Minibinder design against a gammaproteobacterial ABM domain-containing protein

The surface covered by this 94-residue minibinder was mostly the target's β-sheet, with parts of the neighbouring helices and loops. In the starting model, each of two binder strands paired with a target strand, and binder helices lay against the sheet. All structures and binding effects described here were computed, and none was measured.

Target sequence: MNQTNTVFEILKWKSKSEVSDEQMISAVNVMVADLTTLQGFLNQTLYKDSNGFWVDVYYWETEQNAHDSNGAMADKASFKDLMGLTRA

Starting binder sequence: DSDIRELFFEVPKPDEEITEEFLEEIFEELEKFFGDNFSSKNLTKLAKKLIRAQRKSKKKNEEIVFFNLEIIFRTFFEKKGFYPLSSSFKDLFQ

Predicted structure:
Amino acid sequence: MNQTNTVFEILKWKSKSEVSDEQMISAVNVMVADLTTLQGFLNQTLYKDSNGFWVDVYYWETEQNAHDSNGAMADKASFKDLMGLTRA
Amino acid sequence: DSDIRELFFEVPKPDEEITEEFLEEIFEELEKFFGDNFSSKNLTKLAKKLIRAQRKSKKKNEEIVFFNLEIIFRTFFEKKGFYPLSSSFKDLFQ
């Protein structure tokens, strides 16, 4: 029998220097709204430190759900907009 | 994208206990991921207390494992100087 495990996905990034905290939080929330429509999404928490690093933590019902989200989100404006706020 | 880092980590299934072995593995991975020598001893003590309380409960639902994991990881991030700014929670415990 296949075993399904809840997956903890952590993303860490630094924003571009001109991006305010409010801009980043808004972009993340818009992207998360799209994520909540996907199979297996459970929870998301966004963190920030005093050095400008952001950490976003996702929980998914299965590892496959997390992987499927990559394809589902790749062409979404919400994802592209968020990526545009991160340092290249 | 060059500054974006990602970690995937399997966590206990909803009907499994959080074990000391899991805690040792995840804390080691998190310390590597953040690139420092942060000590997790106090966090390990908290996690062990949560595990013991879970074992004493005669009835457990999958929500308790999930909530314990969230408390542990939130505490880890806060000790690293990260502050929670927003949270989104799917309604799965109704």

In each round a script made several changes to the reference, meaning the best design up to that point. Target residues are labelled as such, and all others belong to the binder.

Round 1. For Phe8Tyr, Val11Thr and Phe33Met, the predicted binding verdict was favorable. In the first strand, Tyr8 kept the ring's contacts with target Glu9, Ala66 and His67, reached target Val7 and hydrogen-bonded to target Glu9. In the next loop, Thr11 added hydrogen bonds to target Asn5 and Thr6. Met33, in the first helix, met target Ile10 and Lys12 as before. Adding hydroxyls with little alteration in shape probably suited these partly polar sites. This design became the reference.

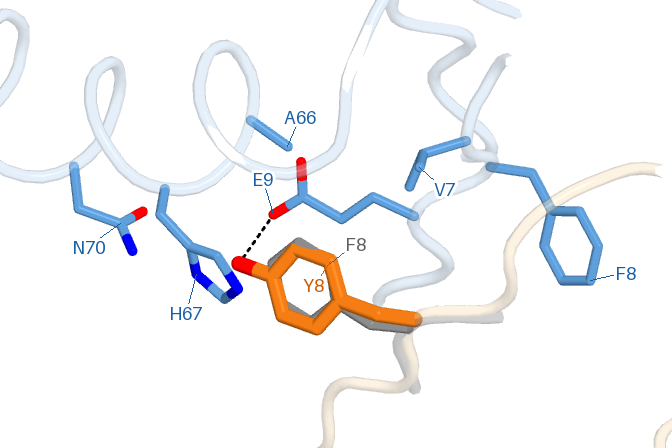
Phe8Tyr near target Glu9, Ala66 and His67, with the old side chain gray, the new one orange and target residues blue. The close-ups each come from a single predicted structure, whose polar contacts are dashed; the text goes by what most predictions agree on, which may be fewer bonds.

Round 2. What Glu10Met, Met33Val, Phe77Glu and Ser86Glu produced was far weaker predicted binding, and they were discarded. The binder could not be placed reliably, so its new contacts were unknown. Phe77, in the third helix, had rested against target Ile10, Tyr47, Val55 and Val57. Putting a charge into that hydrophobic patch was the likeliest cause, though it was not tested alone.

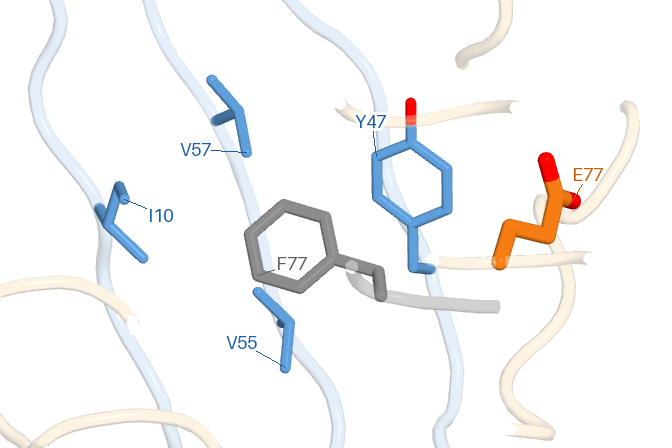
Phe77Glu with target Ile10, Tyr47, Val55 and Val57.

Round 3. Phe9Leu, Phe34Tyr and Ser88Ala brought a large predicted regression from the reference and were dropped. Again no dependable complex emerged. Phe9 and Ser88 had paired through their backbones with target Phe8 and Gln44, and Phe34 had lain against target Lys12. Alanine could not repeat serine's additional hydrogen bond to target Gln44, but the old contacts did not single out a cause.

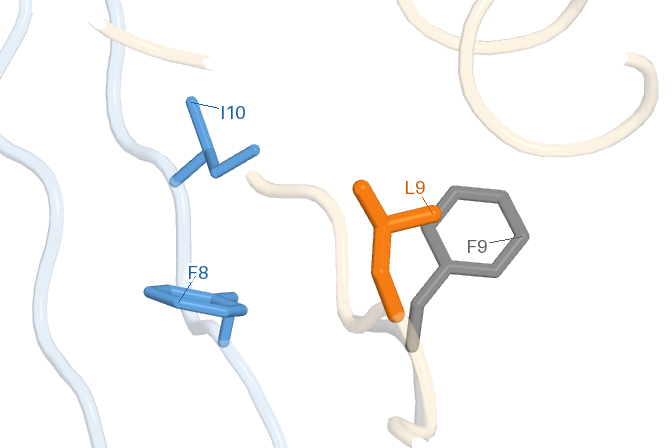
Phe9Leu with target Phe8 and Ile10.

Round 4. The Glu10Ser, Phe34Met and Glu70Asn variant seemed, in the model, to bind about as strongly as the reference, which stayed. Ser10 removed a negative charge near target Glu63 but gave up close contact with target Asn5, possibly an even trade. Met34 still met target Lys12, and Asn70 reached target Phe8, where glutamate had made no consistent contact.

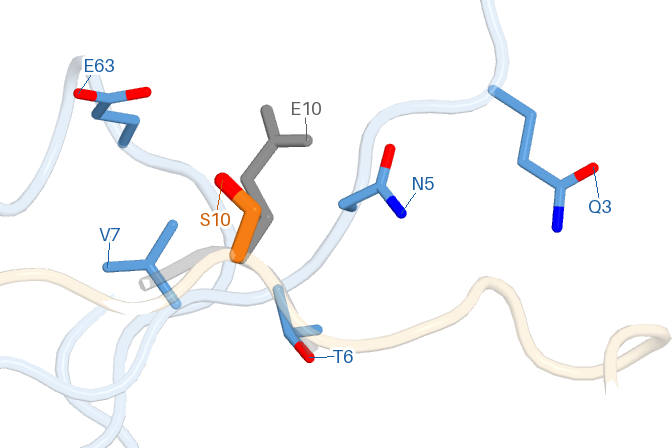
Glu10Ser with target Asn5, Thr6, Val7 and Glu63.

Round 5. Where Asp3Phe, Phe66Trp, Phe73Val and Phe89His were made, predicted affinity fell sharply, and none was kept. Phe3 gained target Leu11 and Trp13, but Arg5 lost its backbone pairing with target Lys12. Trp66 exchanged target Asn43 for target Thr6, the smaller Val73 no longer reached target Ile10, and His89 only grazed target Asn43. A frayed strand and poorer packing may have outweighed the new hydrophobic contacts.

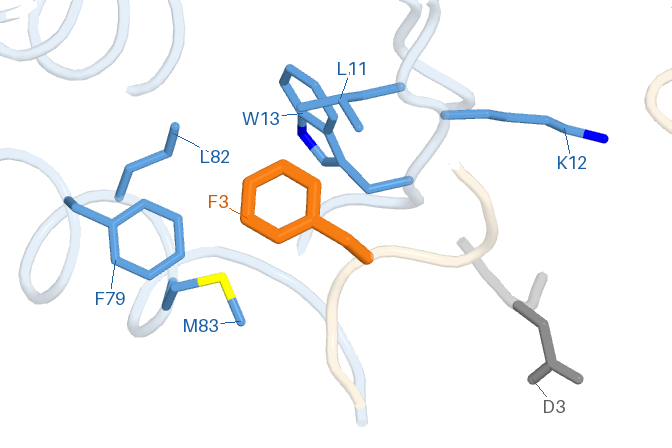
Asp3Phe near target Leu11, Lys12 and Trp13, with the old binder laid onto the new pose.

Round 6. Glu6Asn, Phe82Leu and Ser87Phe: predicted binding deteriorated versus the reference, which was retained. Asn6 replaced a like-charge pairing with a hydrogen bond to target Glu9, and Phe87 reached target Asn29. However, Leu82 lost the ring's contacts with target Phe53 and Trp54. This loop position may have needed a broad aromatic side chain.

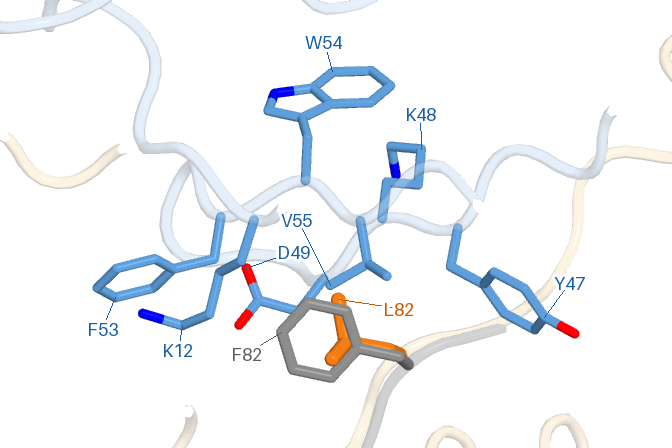
Phe82Leu with target Tyr47, Lys48, Asp49, Phe53, Trp54 and Val55.

Round 7. For Glu6Trp, Leu30Phe and Phe34Tyr, the computed verdict was strongly unfavorable, and the set was dropped. No trustworthy pose was found. The original residues had sat by target Leu11, Ile10 and Lys12 respectively, and every replacement was larger, so crowding was plausible. Tyr34 had also appeared in round 3, making it a suspect.

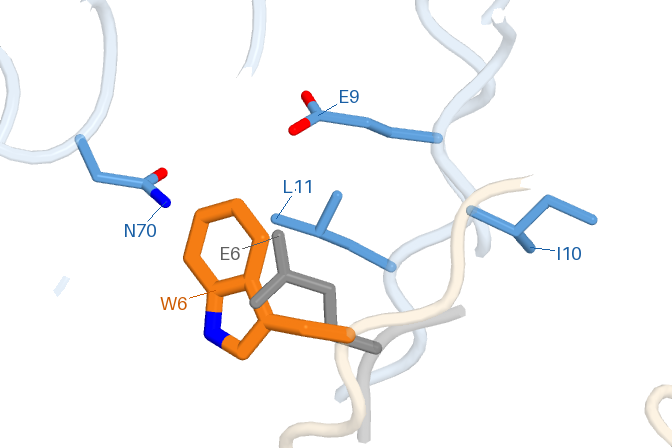
Glu6Trp with target Glu9, Ile10, Leu11 and Asn70.

Round 8. Arg5Glu, Glu70Met and Arg74Ser produced tighter predicted binding. Glu5 kept the backbone pairing with target Lys12 and added a salt bridge, where arginine had carried the same charge as the lysine. In the third helix, Met70 settled against target Phe8, and Ser74 hydrogen-bonded to target Tyr47, which arginine had hardly reached. Each plausibly complemented its site better, and all three were carried forward.

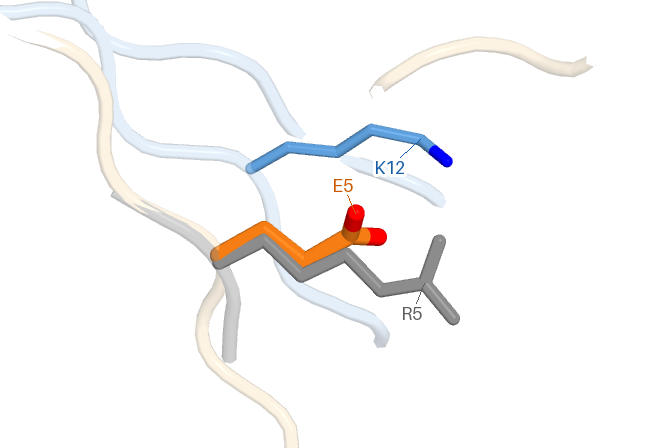
Arg5Glu with target Lys12.

Round 9. Asp3Gly, Phe82Tyr and Ser88Asn left predicted binding essentially level, and the reference stood. Position 3 remained peripheral. Tyr82 kept the ring's contacts except target Trp54, suggesting that this contact was dispensable. Asn88 gained hydrogen bonds to target Asn29 and Gln44 without evident net benefit.

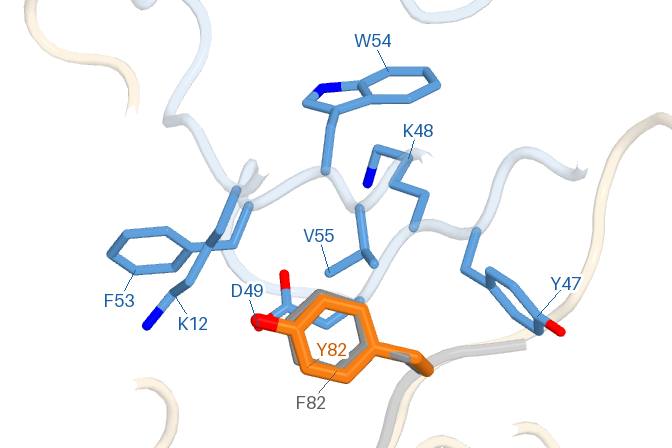
Phe82Tyr with target Tyr47, Lys48, Asp49, Phe53, Trp54 and Val55.

Round 10. The Asp1Ser, Glu6Thr, Leu69Ile and Phe73Leu variant was predicted to bind more strongly and became the reference. Thr6 made only light contact, but removed a negative charge beside target Glu9, and threonine generally suits β-strands. Ile69 still met target Phe8, Leu73 still met target Phe8 and Ile10, and Ser1 remained marginal. Charge relief may have helped, although Asn6 had offered it too in round 6, so the contacts explained the gain only partly.

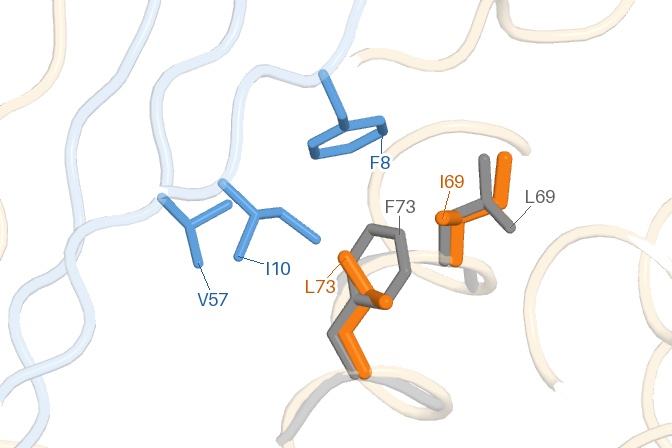
Phe73Leu and Leu69Ile with target Phe8, Ile10 and Val57.

Round 11. With Gly81Ala, Pro84Leu and Ser87Gly, predicted affinity was roughly preserved, and the reference was kept. The binder shifted. Ala81 now paired with the backbone of target Leu46, position 84 moved from target Tyr47 to target Asn43, and Gly87 made no lasting contact. Leu73 left target Phe8 and Ile10. The second strand had apparently slid into a different, comparable register.

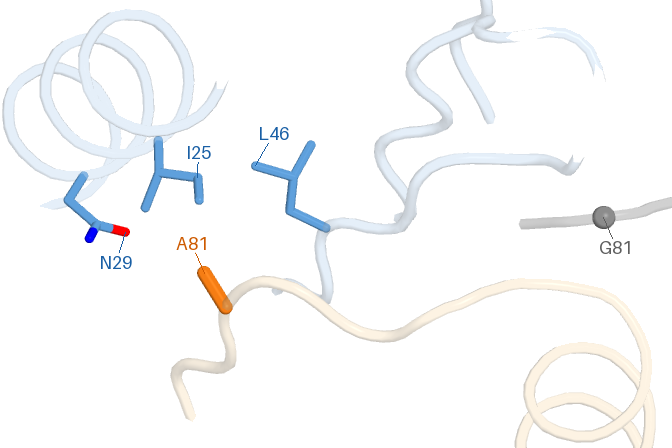
Gly81Ala near target Ile25, Asn29 and Leu46, with the old binder laid onto the new pose.

Round 12. Asp3Asn, Glu10Ser and Leu30Val: predicted binding held steady, and none was adopted. Asn3 exchanged backbone pairing with target Arg87 for hydrogen bonds to target Thr86 and Ala88, while Ser2 lost its bond to target Thr86. Ser10 and Val30 made only slight contact. Rearranging these peripheral interactions seemed to matter little.

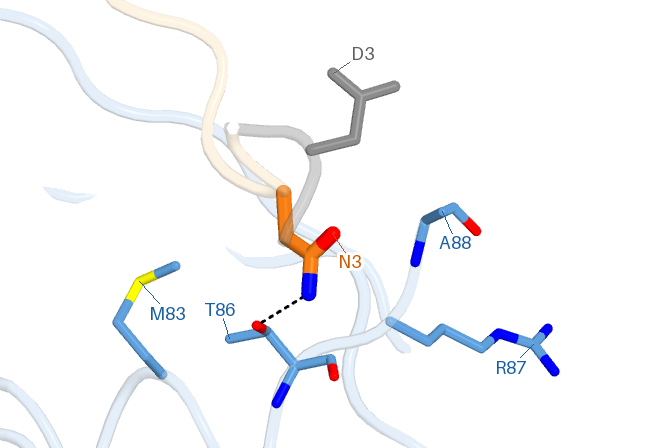
Asp3Asn with target Met83, Thr86, Arg87 and Ala88.

Round 13. For Asp3Gly, Met33Phe and Phe82Tyr, the predicted verdict was neutral, so the reference remained. Gly3 lost the backbone bond to target Arg87, Phe33 reproduced methionine's contacts with target Ile10 and Lys12, and Tyr82 again missed target Trp54. Tolerance of the original Phe33 hinted that round 1 had owed more to its hydroxyls.

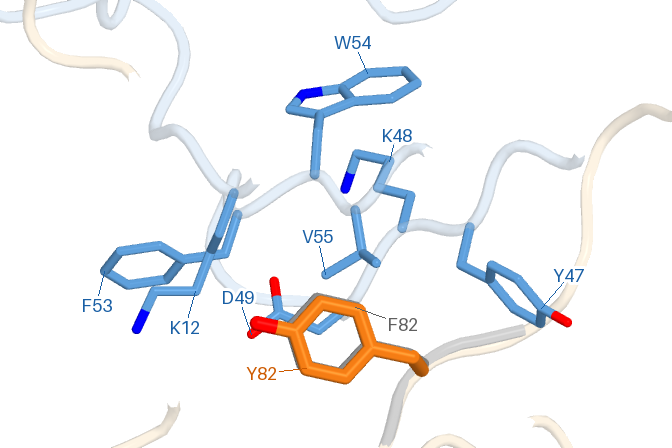
Phe82Tyr with target Tyr47, Phe53, Trp54 and Val55.

Round 14. What Glu5Met, Leu73His and Leu85Thr produced was weaker predicted binding, and they were set aside. Met5 lost the salt bridge to target Lys12. His73 kept its neighbours, but placed a polar ring against hydrophobic target Phe8 and Ile10. In the second strand, the shorter Thr85 retained target Ile25 but lost the side-chain contacts with target Lys48 and Trp54. Any of these could have contributed.

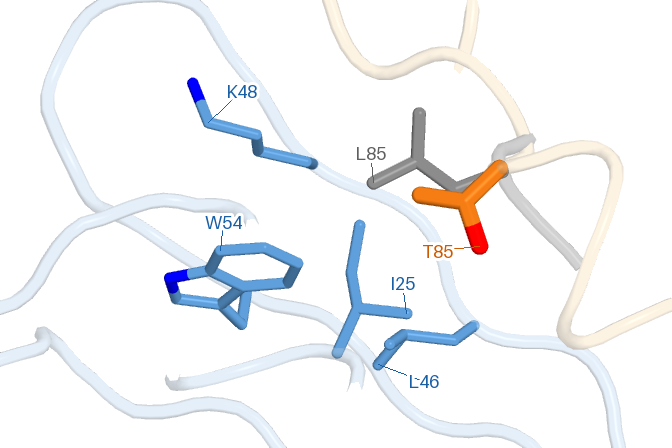
Leu85Thr with target Ile25, Leu46, Lys48 and Trp54.

Round 15. Glu62Lys, Leu85Ile and Lys90His gave a predicted improvement on the reference and were carried forward. In the third helix, Lys62 reached target Thr6, Leu42 and Tyr59, where glutamate had made no regular contact. Ile85 traded target Trp54 for packing against target Leu46 and Tyr47, and its branched, nonpolar side chain probably suited the strand. His90 lost a hydrogen bond to target Thr36 but kept target Phe41 and Leu42. Nearby, Ser87 gained hydrogen bonds to target Asn43 and Thr45.

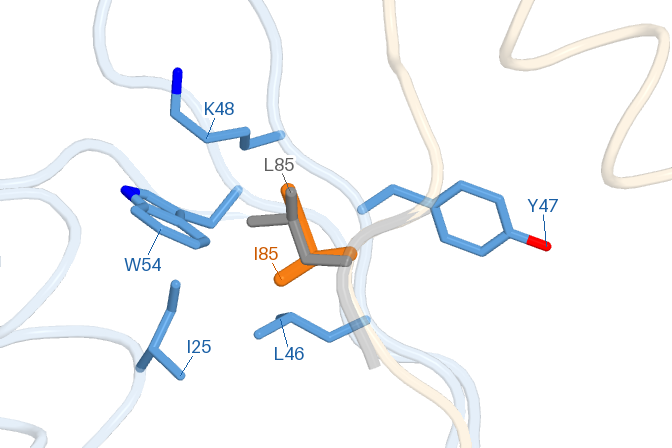
Leu85Ile with target Ile25, Leu46, Tyr47, Lys48 and Trp54.

Round 16. The Asp3Gly, Lys13Ala and Pro84Glu variant seemed, by prediction, to bind about as well as the reference, which stayed. Gly3 drew back from target Arg87 and Ala88, and Ala13 lost target Asn5. Glu84 kept target Tyr47 and added target Thr45. These small losses and gains may have cancelled.

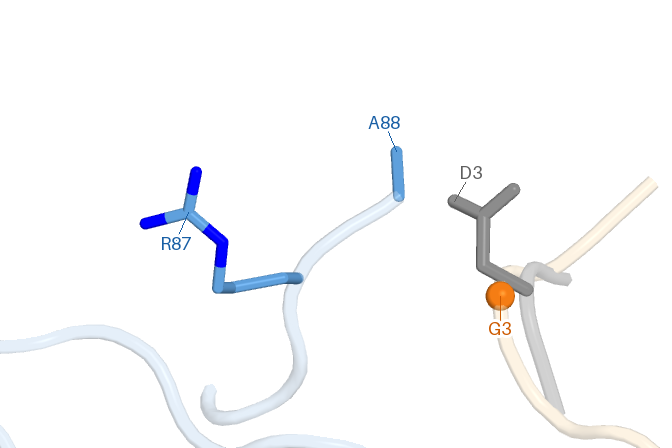
Asp3Gly with target Arg87 and Ala88.

Round 17. Where Glu5Arg, Tyr8Leu and Pro12Lys were made, predicted affinity slipped, and they were rejected. Arg5 gave up the salt bridge to target Lys12. Leu8 lost tyrosine's hydrogen bonds to target Glu9 and Asn70, along with its contacts with target Ala66 and His67. Position 12 remained marginal, so the other two were the likelier causes, consistent with rounds 1, 8 and 14.

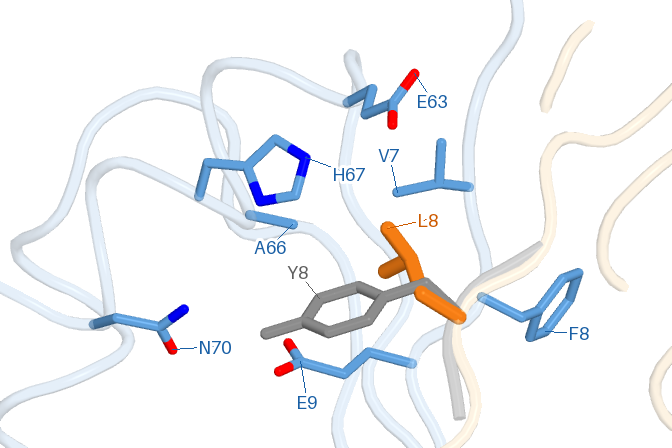
Tyr8Leu with target Val7, Glu9, Glu63, Ala66, His67 and Asn70.

Round 18. Thr6Tyr, Thr11Val, Lys62Ile and Phe66Lys: predicted binding deteriorated, and the reference was kept. Tyr6 hydrogen-bonded to target Glu9, but Tyr8 lost its own bond there. Val11 lacked threonine's extra hydrogen bonds, Ile62 only brushed target Thr6, and Lys66 lost the ring's contacts with target Phe8, Asn43 and Tyr59. Together these losses probably outweighed the new bond.

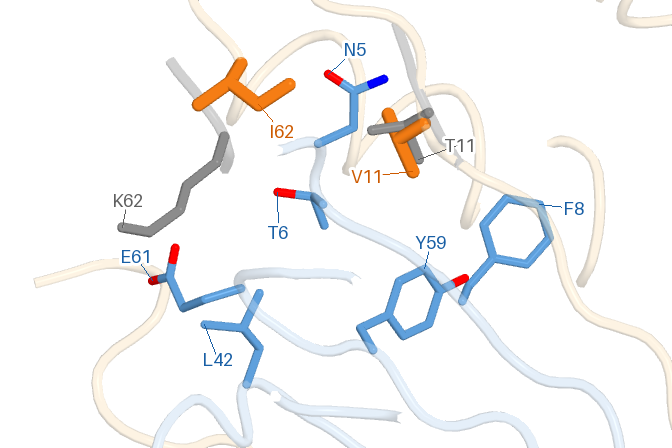
Thr11Val and Lys62Ile with target Asn5, Thr6, Phe8, Leu42 and Tyr59.

The best design overall came from round 15 and combined the changes of rounds 1, 8, 10 and 15. It was predicted to bind far better than the start, with a confidently modelled interface.

Final binder sequence: SSDIETLYFETPKPDEEITEEFLEEIFEELEKMFGDNFSSKNLTKLAKKLIRAQRKSKKKNKEIVFFNIMIILSTFFEKKGFYPISSSFHDLFQ

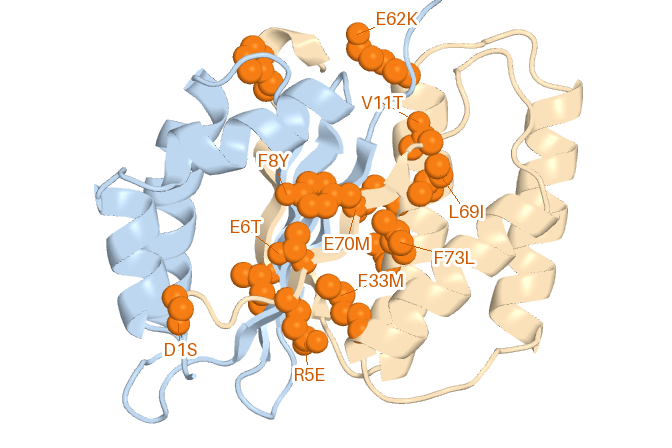
The whole final complex, with the target pale blue, the binder pale orange and side chains that differ from the start as orange spheres.

Because changes always came in groups, preferences at single positions remained inferences. The predictions favored two paired strands, with binder positions 5 to 11 along target residues 6 to 12 and binder positions 83 to 90 along target residues 42 to 48. Along the first they favored glutamate at 5 opposite target Lys12, threonine at 6 beside target Glu9, and hydroxyls on Tyr8 and Thr11. Along the second they favored a sizeable aliphatic residue at 85, preceded by an aromatic ring at 82.

Between the strands, the predictions favored hydrophobic residues at 66, 69, 70, 73 and 77, covering target Phe8, Ile10, Val55, Val57 and Tyr59. Lys62 and Ser74 supplied hydrogen bonds at the margins, and phenylalanine or methionine served at 33 and 34. Positions 3, 10 and 84 accepted some substitutions without predicted gain. The choices to avoid, on these predictions, were charged or polar residues at 66, 73 and 77, loss of the glutamate at 5, large aromatics at 6, tyrosine at 34, and smaller side chains at 8, 82 and 85.